# Substitutions in a minibinder against a Kribbella ANTAR domain protein

The surface in question belongs to an ANTAR domain-containing protein from Kribbella. It consists of a helical face, where leucines and valines mix with polar side chains, and the strands and proline-containing loops alongside.

Target sequence: MAQELAEVGRLVDGDDVAAVLERFGRRVVATVADCSEAVIVVNSADGPEAVARTGSDEQDEATESALLAAMLEVAGPVSQVLTYAEPHRIRDTMTDPRWPRFSQAALAAGYRSTVWLPLPTSNDLGAAIGLFSAKPNAFDALSYDLVLLFTLHAGVAFDNVQLFTDSRSLIEQLQTALGTRTVIGQAQGIVMRRYGVSADIAQVILARGSQNSNTKLRIVAGDLVKAQEQGSLVTALRRYGLGSGPADAGDEPVGSYA

Starting binder, 81 residues: SEEERRIREMEEAIDELIEKLAEFFREHEGEEITDDLFRDFLDDAFDEFLEKYPDASDEAIDYYESILDKTFKLVKKLRKL

Structure prediction before any mutation:
């Protein structure tokens, strides 16, 4: 168990800190009884930001966004942990009176109990991990020894990225990586539908567009998502050299721009 | 690069600390761990770090010591939770 936790926190190639933190969160959820979700929040000059969430593939985006917003409010358990390094436990979101907006958002997301813990990092601004459960009182018997080992390893992984890069840019890199995974998935879906190809082939097409235009993949993906929303997808595809699709018979998509 | 090597060495040092912490908590399972007992453990861990990494930079030493201090403070707070 401790050996498995130690392995989760190790950096792989240094470029994938968001994936390391997400794996860490998933291991916490798998290890801590009745834990349904883990969230890591870091403080920054612009305020606190969530940098890893275990989430599920079947997410109600509105509910998740509302809980995230409540987590980041000044009046809440997360702000207390980030500011004072004091752990906080809400035994029942239905009855705890301290932070009604936070408790209401957590309850609406189906969570009846939560605990928030400081991460031991060198970052003066602070970091925290939150655990959520659908059951009240789920964290009364929590093994703090185990959670301490998790938080220590996550804090060191976070600090190690800081040694490679400016500390302010770390939070931006983590937020970009989290957003990049979402927007690349959306762009894959657009390409799959447009050209009738598998997800693997759509990824190859997007990577080709990135290479052909010397433009980062997330930027290409973001432009395609925006263009789909704005009805200008054909123009965006042509900009990245994707207008003909993958080895298609050279035909332009129906509705080619004139 | 030299920075990548320093990061790997610190990762190894922290892995060793985590193993020592896991063993410490296992050995004291079901017992009260006083502040003095835990501080002695962490002091021993610091001494072992200095012996194993005699070429550690001042920055690496300061970082490791800060991790121990934050670990001590966190454990103290978790016991009140």
């Amino acid at each position: 168990m401790a050996q498995e936790l130690a392995e989760v926190g190790r950096l792989v190639d240094g470029d994938d800190v968001a994936a390391v933190l997400e794996r860490f969160g998933r291991r916490v959820v798998a290890t801590v009884a009745d834990c349904s979700e883990a969230v890591i929040v870091v403080n920054s000059a612009d305020g606190p930001e969530a940098v890893a969430r275990t989430g599920s593939d079947e997410q109600d985006e509105a509910t998740e966004s509302a809980l995230l917003a409540a987590m980041l409010e000044v009046a809440g358990p997360v702000s207390q942990v980030l500011t004072y390094a004091e752990p906080h436990r809400i035994r029942d979101t239905m009855t705890d009176p301290r932070w009604p907006r936070f408790s209401q958002a957590a309850l609406a997301a189906g969570y009846r109990s939560t605990v928030w813990l400081p991460l031991p990092t060198s970052n003066d601004l602070g970091a925290a991990i939150g655990l959520f459960s659908a059951k009240p009182n789920a964290f009364d018997a929590l093994s703090y020894d185990l959670v301490l080992l998790f938080t220590l390893h996550a804090g060191v992984a976070f600090d190690n990225v800081q040694l490679f890069t400016d500390s302010r840019s770390l939070i931006e890199q983590l937020q970009t990586a989290l957003g990049t995974r979402t927007v690349i998935g959306q762009a894959q879906g657009i390409v799959m539908r447009r050209y009738g190809v598998s997800a693997d082939i759509a990824q190859v097409i997007l990577a080709r567009g990135s290479q052909n235009s010397n433009t980062k993949l997330r930027i290409v993906a973001g432009d395609l998502v925006k263009a789909q929303e704005q009805g200008s997808l054909v123009t965006a595809l042509r900009r990245y050299g994707l207008g003909s699709g993958p080895a298609d018979a050279g035909d332009e998509p129906v509705g080619s721009y004139a | 690069s030299e920075e990548e090597r320093r990061i790997r060495e610190m990762e190894e040092a922290i892995d060793e600390l985590i193993e020592k912490l896991a063993e410490f908590f296992r050995e004291h399972e079901g017992e009260e761990i006083t502040d003095d007992l835990f501080r002695d453990f962490l002091d021993d861990a610091f001494d072992e770090f200095l012996e194993k990494y005699p070429d550690a930079s001042d920055e690496a030493i300061d970082y490791y010591e800060s991790i121990l201090d934050k670990t001590f403070k966190l454990v103290k707070k978790l016991r009140k939770l």

Every verdict on binding comes from a predicted interface, so structures and outcomes alike are computed, not measured. Each trial modifies the current lead, initially the starting binder, which the modelling cannot place on the target with confidence.

## Trial 1: F25P

Binder Phe25 sits in helix 1, with no dependable contacts yet. Against the starting design, F25P is predicted to lose on binding and is dropped. The placement remains uncertain, so contacts explain nothing, although proline lacks an amide hydrogen and may disturb the helix.

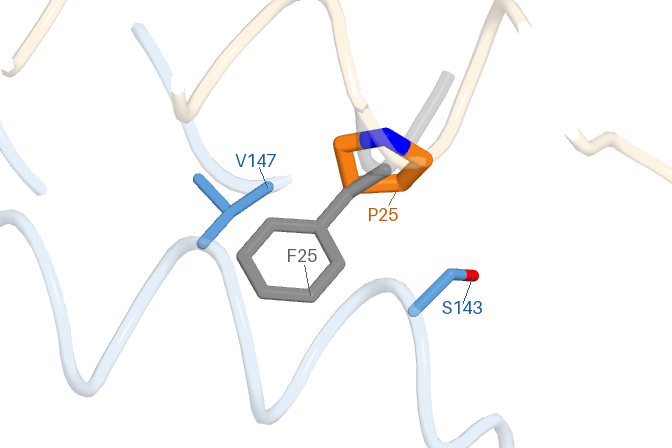
F25P near target Ser143 and Val147, with the old binder laid onto the new pose; the old side chain is gray, the new one orange and target residues blue. In every panel, a dashed line is a polar contact in that particular model; some don't hold up in repeat predictions, and the text doesn't count them.

## Trial 2: I14V/I18T

Binder Ile14 and Ile18 lie a turn apart in helix 1, neither with an assignable partner. The prediction classes I14V/I18T as affinity-enhancing, making it the current lead.

The binder now has a defined position. Val14 rests against target Leu152 and Val156, while Thr18 meets target Leu149 and Leu152 and hydrogen-bonds to His153. Smaller side chains may let the helices approach more closely, but neither substitution can be credited alone.

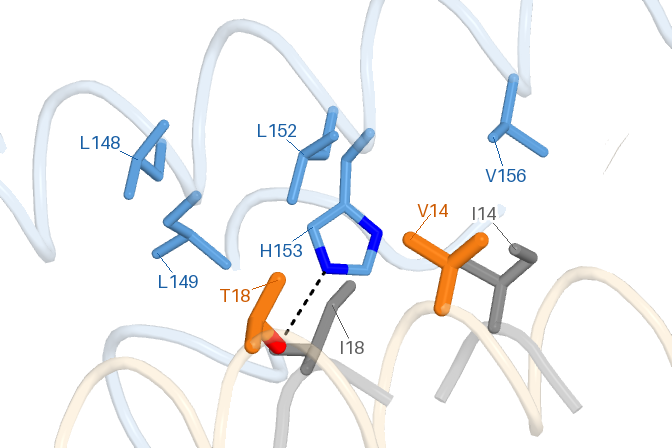
I14V/I18T with target Leu148, Leu149, Leu152, His153 and Val156.

## Trial 3: E3R

Binder Glu3, near the start of helix 1, has no consistent target partner. E3R is predicted to be unfavorable for binding and is discarded.

Arg3 finds no partner either, yet the binder moves. Its Ile7 leaves target Leu163, and its Glu11 and Asp15 lose hydrogen bonds to target Asn160 and His153, respectively. Nothing local explains the movement.

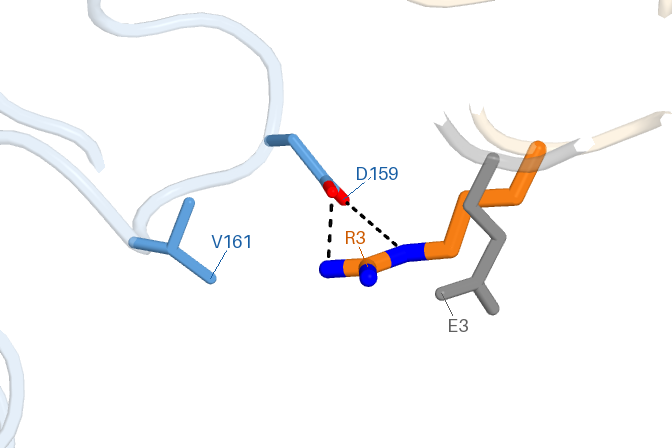
E3R near target Asp159 and Val161, with the old binder laid onto the new pose.

## Trial 4: E3F/I7L/E11T/L81F

Binder Glu3 is still unengaged, Ile7 touches target Leu163 and Phe164, and Glu11 hydrogen-bonds to target Asn160. The binder's terminal Leu81 lies against target Pro87, His88 and Arg89, with a backbone hydrogen bond to the arginine.

In the model, this combination seems to hurt binding badly, and it is rejected. No reliable placement survives. Both ends of the interface change together, so the cause cannot be singled out.

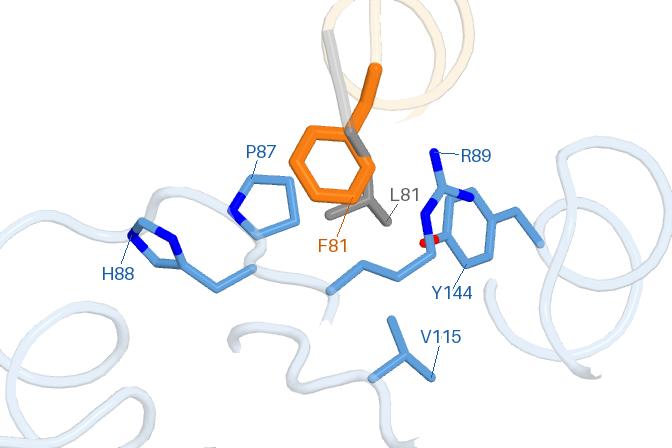
L81F with target Pro87, His88, Arg89, Val115 and Tyr144.

## Trial 5: M10N

Binder Met10, in helix 1, makes no lasting contact with the target. M10N is predicted to beat the current lead on binding by a wide margin, and takes its place.

Asn10 hydrogen-bonds to target Asn160. Binder Phe25 gains target Asp145, and binder Leu74 gains target Pro120 and Leu148, although the Ile7 contact with Leu163 and the Glu11 and Asp15 hydrogen bonds disappear. A short amide can both donate and accept hydrogen bonds, and this pairing plausibly fixes the register of helix 1.

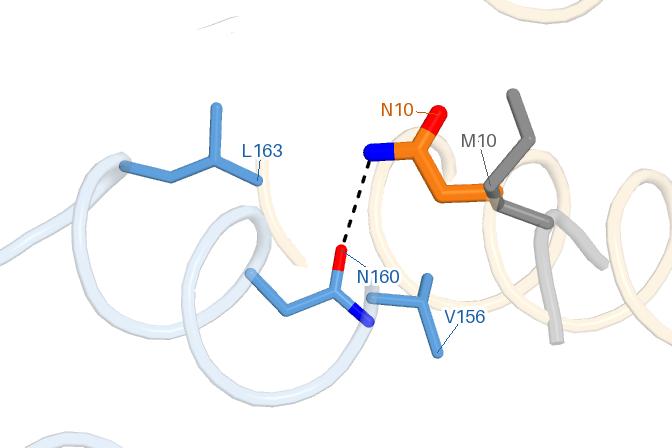
M10N with target Val156, Asn160 and Leu163.

## Trial 6: F25L

The ring of binder Phe25 now spans target Tyr144, Asp145 and Leu148. F25L comes out as affinity-reducing in the prediction and is not kept.

Leu25 retains only Asp145. Binder Leu21, Leu78 and Leu81 gain contacts, but Thr18 loses target Leu149 and Leu152, and Leu74 loses target Pro120. Leucine probably cannot cover the tyrosine and leucine as a broad ring does.

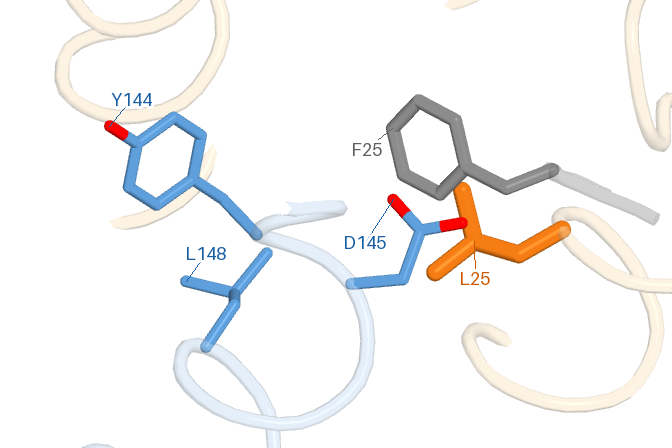
F25L with target Tyr144, Asp145 and Leu148.

## Trial 7: N10W

Binder Asn10 holds the hydrogen bond to target Asn160. N10W is computed to be strongly unfavorable for binding, so asparagine stays. The binder can no longer be placed reliably, presumably because the bulky indole neither fits here nor reproduces the amide pairing.

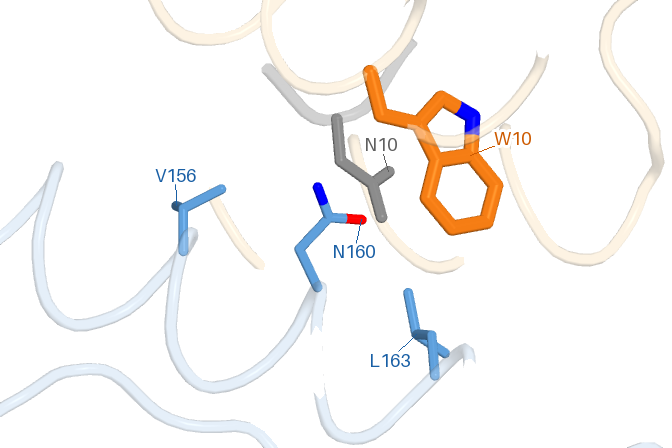
N10W with target Val156, Asn160 and Leu163.

## Trial 8: E3R/L81I

In the current lead, binder Glu3 touches target Phe164, and Leu81 retains its contacts with target Pro87, His88 and Arg89. E3R/L81I seems not to matter for predicted binding and is not adopted.

Arg3 still reaches Phe164. Ile81 keeps Pro87 and the backbone bond to Arg89 but gives up the other packing, and binder Lys77 leaves target Ala85. The backbone bond may matter more than the exact side-chain shape. Arginine at position 3, costly earlier, is tolerated in this setting.

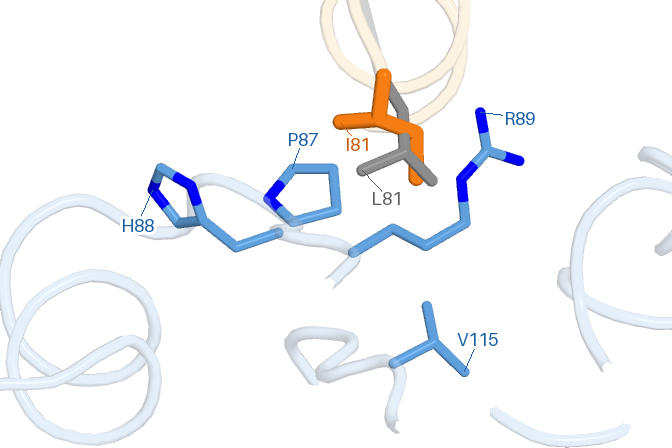
L81I with target Pro87, His88, Arg89 and Val115.

## Trial 9: E3I/D15E/T18I/K77G

Binder Glu3 touches target Phe164, Asp15 grazes target His153, and Thr18 meets target Leu149 and Leu152. Binder Lys77, in helix 3, runs along target Ala85, Glu86 and Pro87 and hydrogen-bonds to the backbone of Tyr84 and Ala85. Against the current lead, this set is predicted to win on binding, and it is carried forward.

Ile3 settles on target Leu163, and the restored Ile18 covers Leu149, Leu152 and His153. Glu15 only brushes His153, as Gly77 does Pro87. Binder Ile67 gains target Thr121, while Val14, Phe25 and Thr71 shed some contacts. Added hydrophobic packing may outweigh the lysine's lost bonds, though no substitution is isolated.

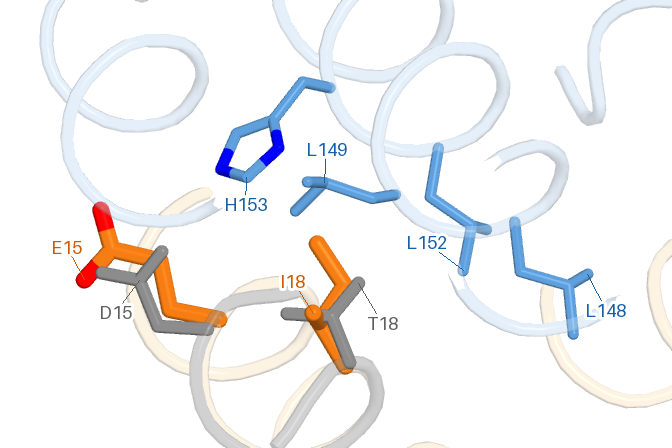
D15E/T18I with target Leu148, Leu149, Leu152 and His153.

## Trial 10: E11K/F25Y/Y63F/L78V

Binder Glu11 skims target Gly9, Val156 and Asn160, and Phe25 covers target Tyr144 and Leu148. In helix 3, Tyr63 lies against target Ser122, Val156 and Asp159, hydrogen-bonding to the aspartate, while Leu78 meets target Pro87, Tyr144 and Val147. The mutant is predicted to be strongly affinity-reducing and is set aside.

Lys11 stays marginal, and Tyr25 adds target Asp145. Phe63 loses the hydrogen bond and Val156, and Val78 reaches only Tyr144. The missing hydroxyl and the shorter side chain at 78 are both reasonable suspects.

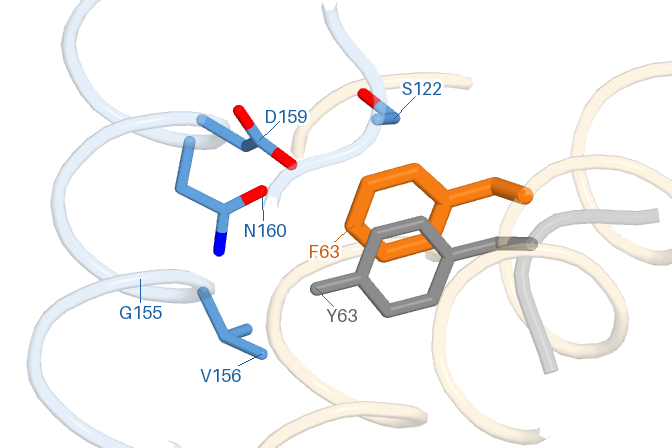
Y63F with target Ser122, Gly155, Val156, Asp159 and Asn160.

## Trial 11: A22K/I67V/L74D/L81E

Binder Ala22 lightly touches target Asp145, Ile67 meets target Thr121, Leu74 nestles among target Pro118, Pro120 and Leu148, and Leu81 lies at target Pro87, His88 and Arg89. The combination is modelled as highly unfavorable for binding and is dropped.

No credible placement remains. Putting carboxylates where leucines met nonpolar surface is probably expensive, especially at 74, but the effects cannot be separated.

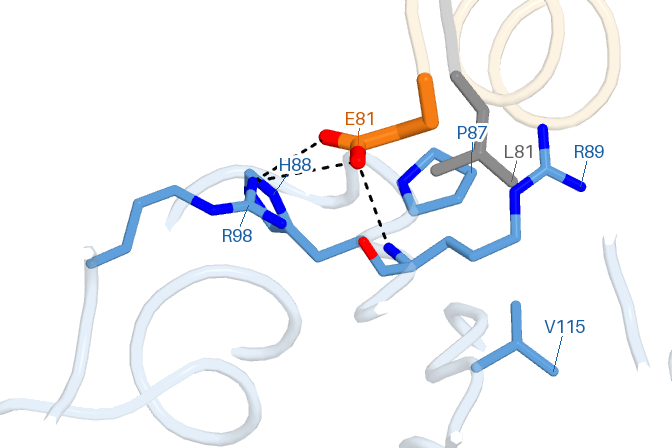
L81E with target Pro87, His88, Arg89, Arg98 and Val115.

## Trial 12: G77I

Binder Gly77 makes only glancing contact with target Pro87. G77I appears to hurt predicted binding severely, so glycine stays.

The model no longer settles on a placement. Lysine was accommodated here earlier, so size alone is an unlikely explanation. Isoleucine branches close to the backbone and may crowd the target loop where a flexible chain could bend away.

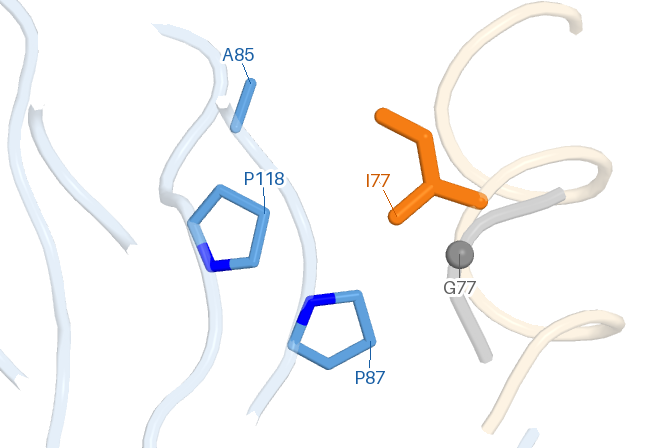
G77I with target Ala85, Pro87 and Pro118.

## Trial 13: N10M/V14I

Binder Asn10 bonds to target Asn160, and Val14 sits against target Leu152 and Val156. Restoring both starting residues is predicted to lose heavily to the current lead, which stands.

Met10 has no stable partner, Ile14 keeps only Val156, and the binder repositions. Its Asp43 now bonds to target Gln211 and its Asp47 forms a salt bridge with target Arg208, while Leu17 leaves target Leu152 and Leu74 leaves target Pro120. This fits the idea that Asn10 sets the register, though Ile14 may contribute.

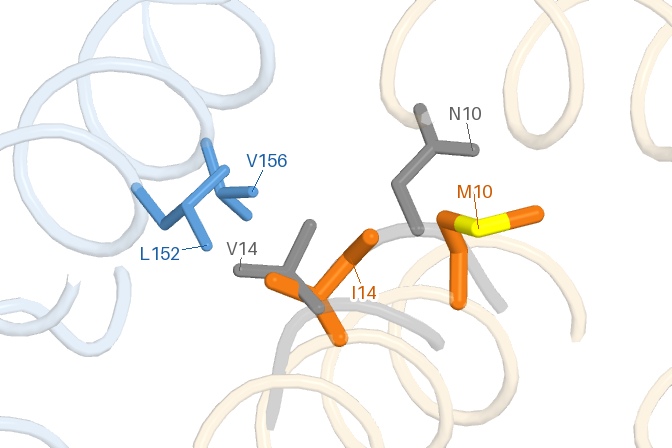
N10M/V14I near target Leu152 and Val156, with the old binder laid onto the new pose.

## Trial 14: V14K/Y63F

Binder Val14 contacts target Leu152 and Val156, and Tyr63 contacts target Ser122, Val156 and Asp159, bonding to the last. The prediction ranks V14K/Y63F as sharply affinity-reducing, and it is rejected.

Lys14 keeps valine's partners and adds a hydrogen bond to target His153, but Phe63 retains only Val156. Despite gains at binder Phe25 and Thr71, Ile67 and Leu74 lose target Thr121 and Pro120. A charge amid hydrophobic packing could be responsible, as could the missing hydroxyl.

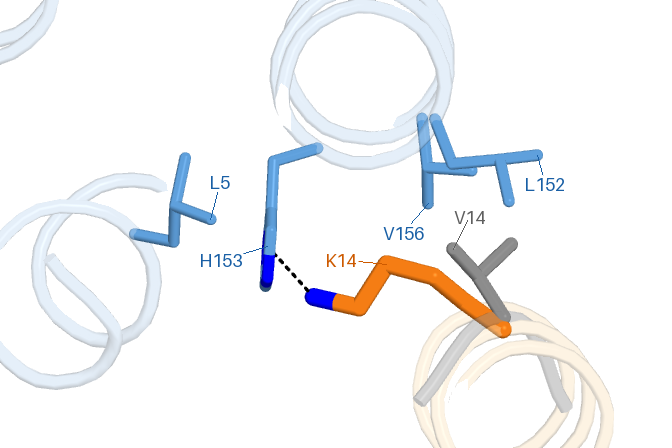
V14K with target Leu5, Leu152, His153 and Val156.

## Trial 15: I7E/T71L

Binder Ile7 leans on target Asn160 and makes a backbone hydrogen bond with it, while Thr71 grazes target Pro120, Leu148 and Leu152. I7E/T71L is predicted to be very unfavorable for binding and is not retained.

Glu7 bonds instead to the backbone of target Leu11, and binder Ile3 and Leu74 lose target Leu163 and Pro120. Leu71 touches no more than threonine did. Losing the grip around Asn160 is a plausible cause, though not an isolated one.

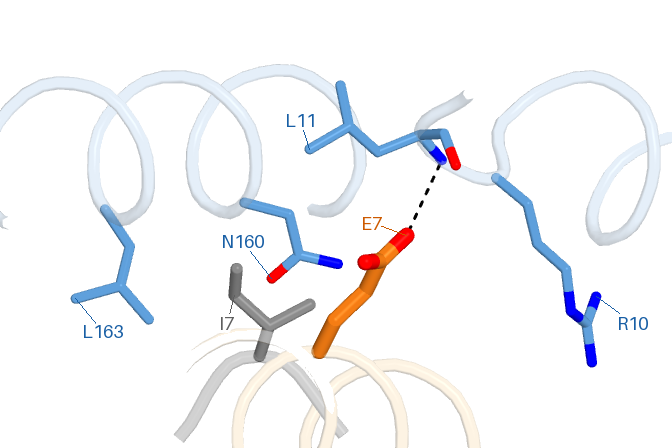
I7E with target Arg10, Leu11, Asn160 and Leu163.

## Trial 16: R79L

Binder Arg79, late in helix 3, lies against target Tyr144. R79L seems to make little difference to modelled binding, and arginine stays. Leu79 makes the same contact, suggesting that the tyrosine needs nonpolar surface here more than charge.

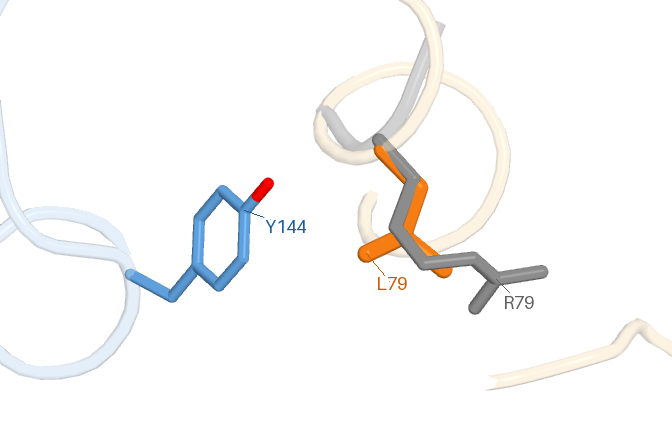
R79L with target Tyr144.

## Trial 17: E15S

Binder Glu15 just reaches target His153. E15S is predicted to tie with the current lead, which is kept. Ser15 is equally peripheral, probably explaining the tolerance. Binder Lys70 gains target Thr121 and a salt bridge to Asp124, without evident benefit.

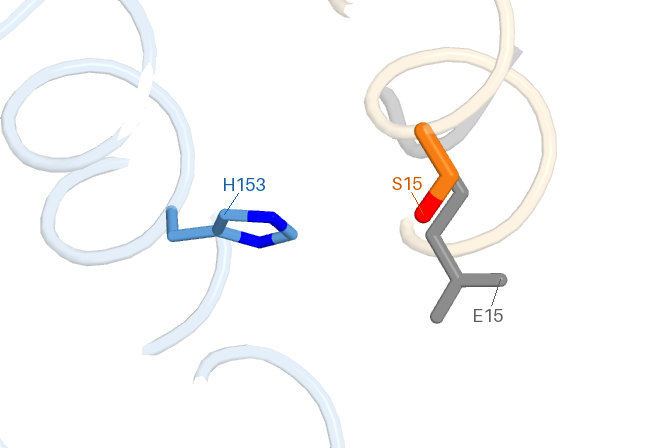
E15S with target His153.

## Trial 18: I7V/E11K/Y63H/L81V

Binder Ile7 engages target Asn160, Glu11 skims the surface nearby, Tyr63 bonds to target Asp159, and Leu81 lies along target Pro87, His88 and Arg89. This mutant is computed to be strongly affinity-reducing and is discarded. Its placement is unreliable, perhaps because several well-connected side chains shrink at once.

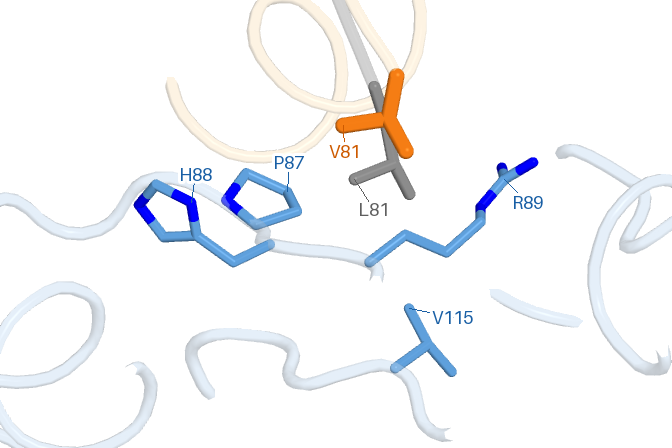
L81V with target Pro87, His88, Arg89 and Val115.

## What this target wants from a binder

The best design is the lead from trial 9, with a confidently modelled interface and predicted binding far better than the start. It carries E3I/M10N/I14V/D15E/K77G, position 18 having returned to isoleucine.

Final sequence: SEIERRIRENEEAVEELIEKLAEFFREHEGEEITDDLFRDFLDDAFDEFLEKYPDASDEAIDYYESILDKTFKLVKGLRKL

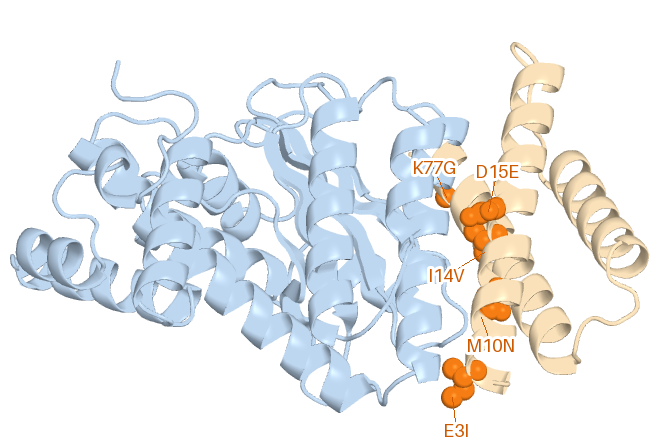
The final complex, with the target pale blue, the binder pale orange and side chains that differ from the start as orange spheres.

On binder helix 1, the predictions favor a short amide at 10 facing target Asn160, the clearest single gain. They also favor a hydrophobic stripe: Ile3 at target Leu163, Ile7 at Asn160, compact Val14 with Leu17 and Ile18 around Leu152, and Leu21 and an aromatic Phe25 toward Leu148 and Tyr144.

On binder helix 3, the preferred arrangement has Tyr63 bonding to target Asp159, Ile67 and Lys70 along the Pro120–Asn123 loop, and Leu74, Val75 and Leu78 on the nonpolar patch around Pro118, Tyr144 and Leu148. An aliphatic residue at 81 completes the interface, with a backbone bond to target Arg89. Support here comes mostly from contacts and combined substitutions, so it is less firm.

Binder positions 15 and 79 look tolerant. The predictions argue against methionine or tryptophan at 10, proline or leucine at 25 and isoleucine at 77, and more tentatively against charges at 7, 14, 74 and 81 or removing the Tyr63 hydroxyl.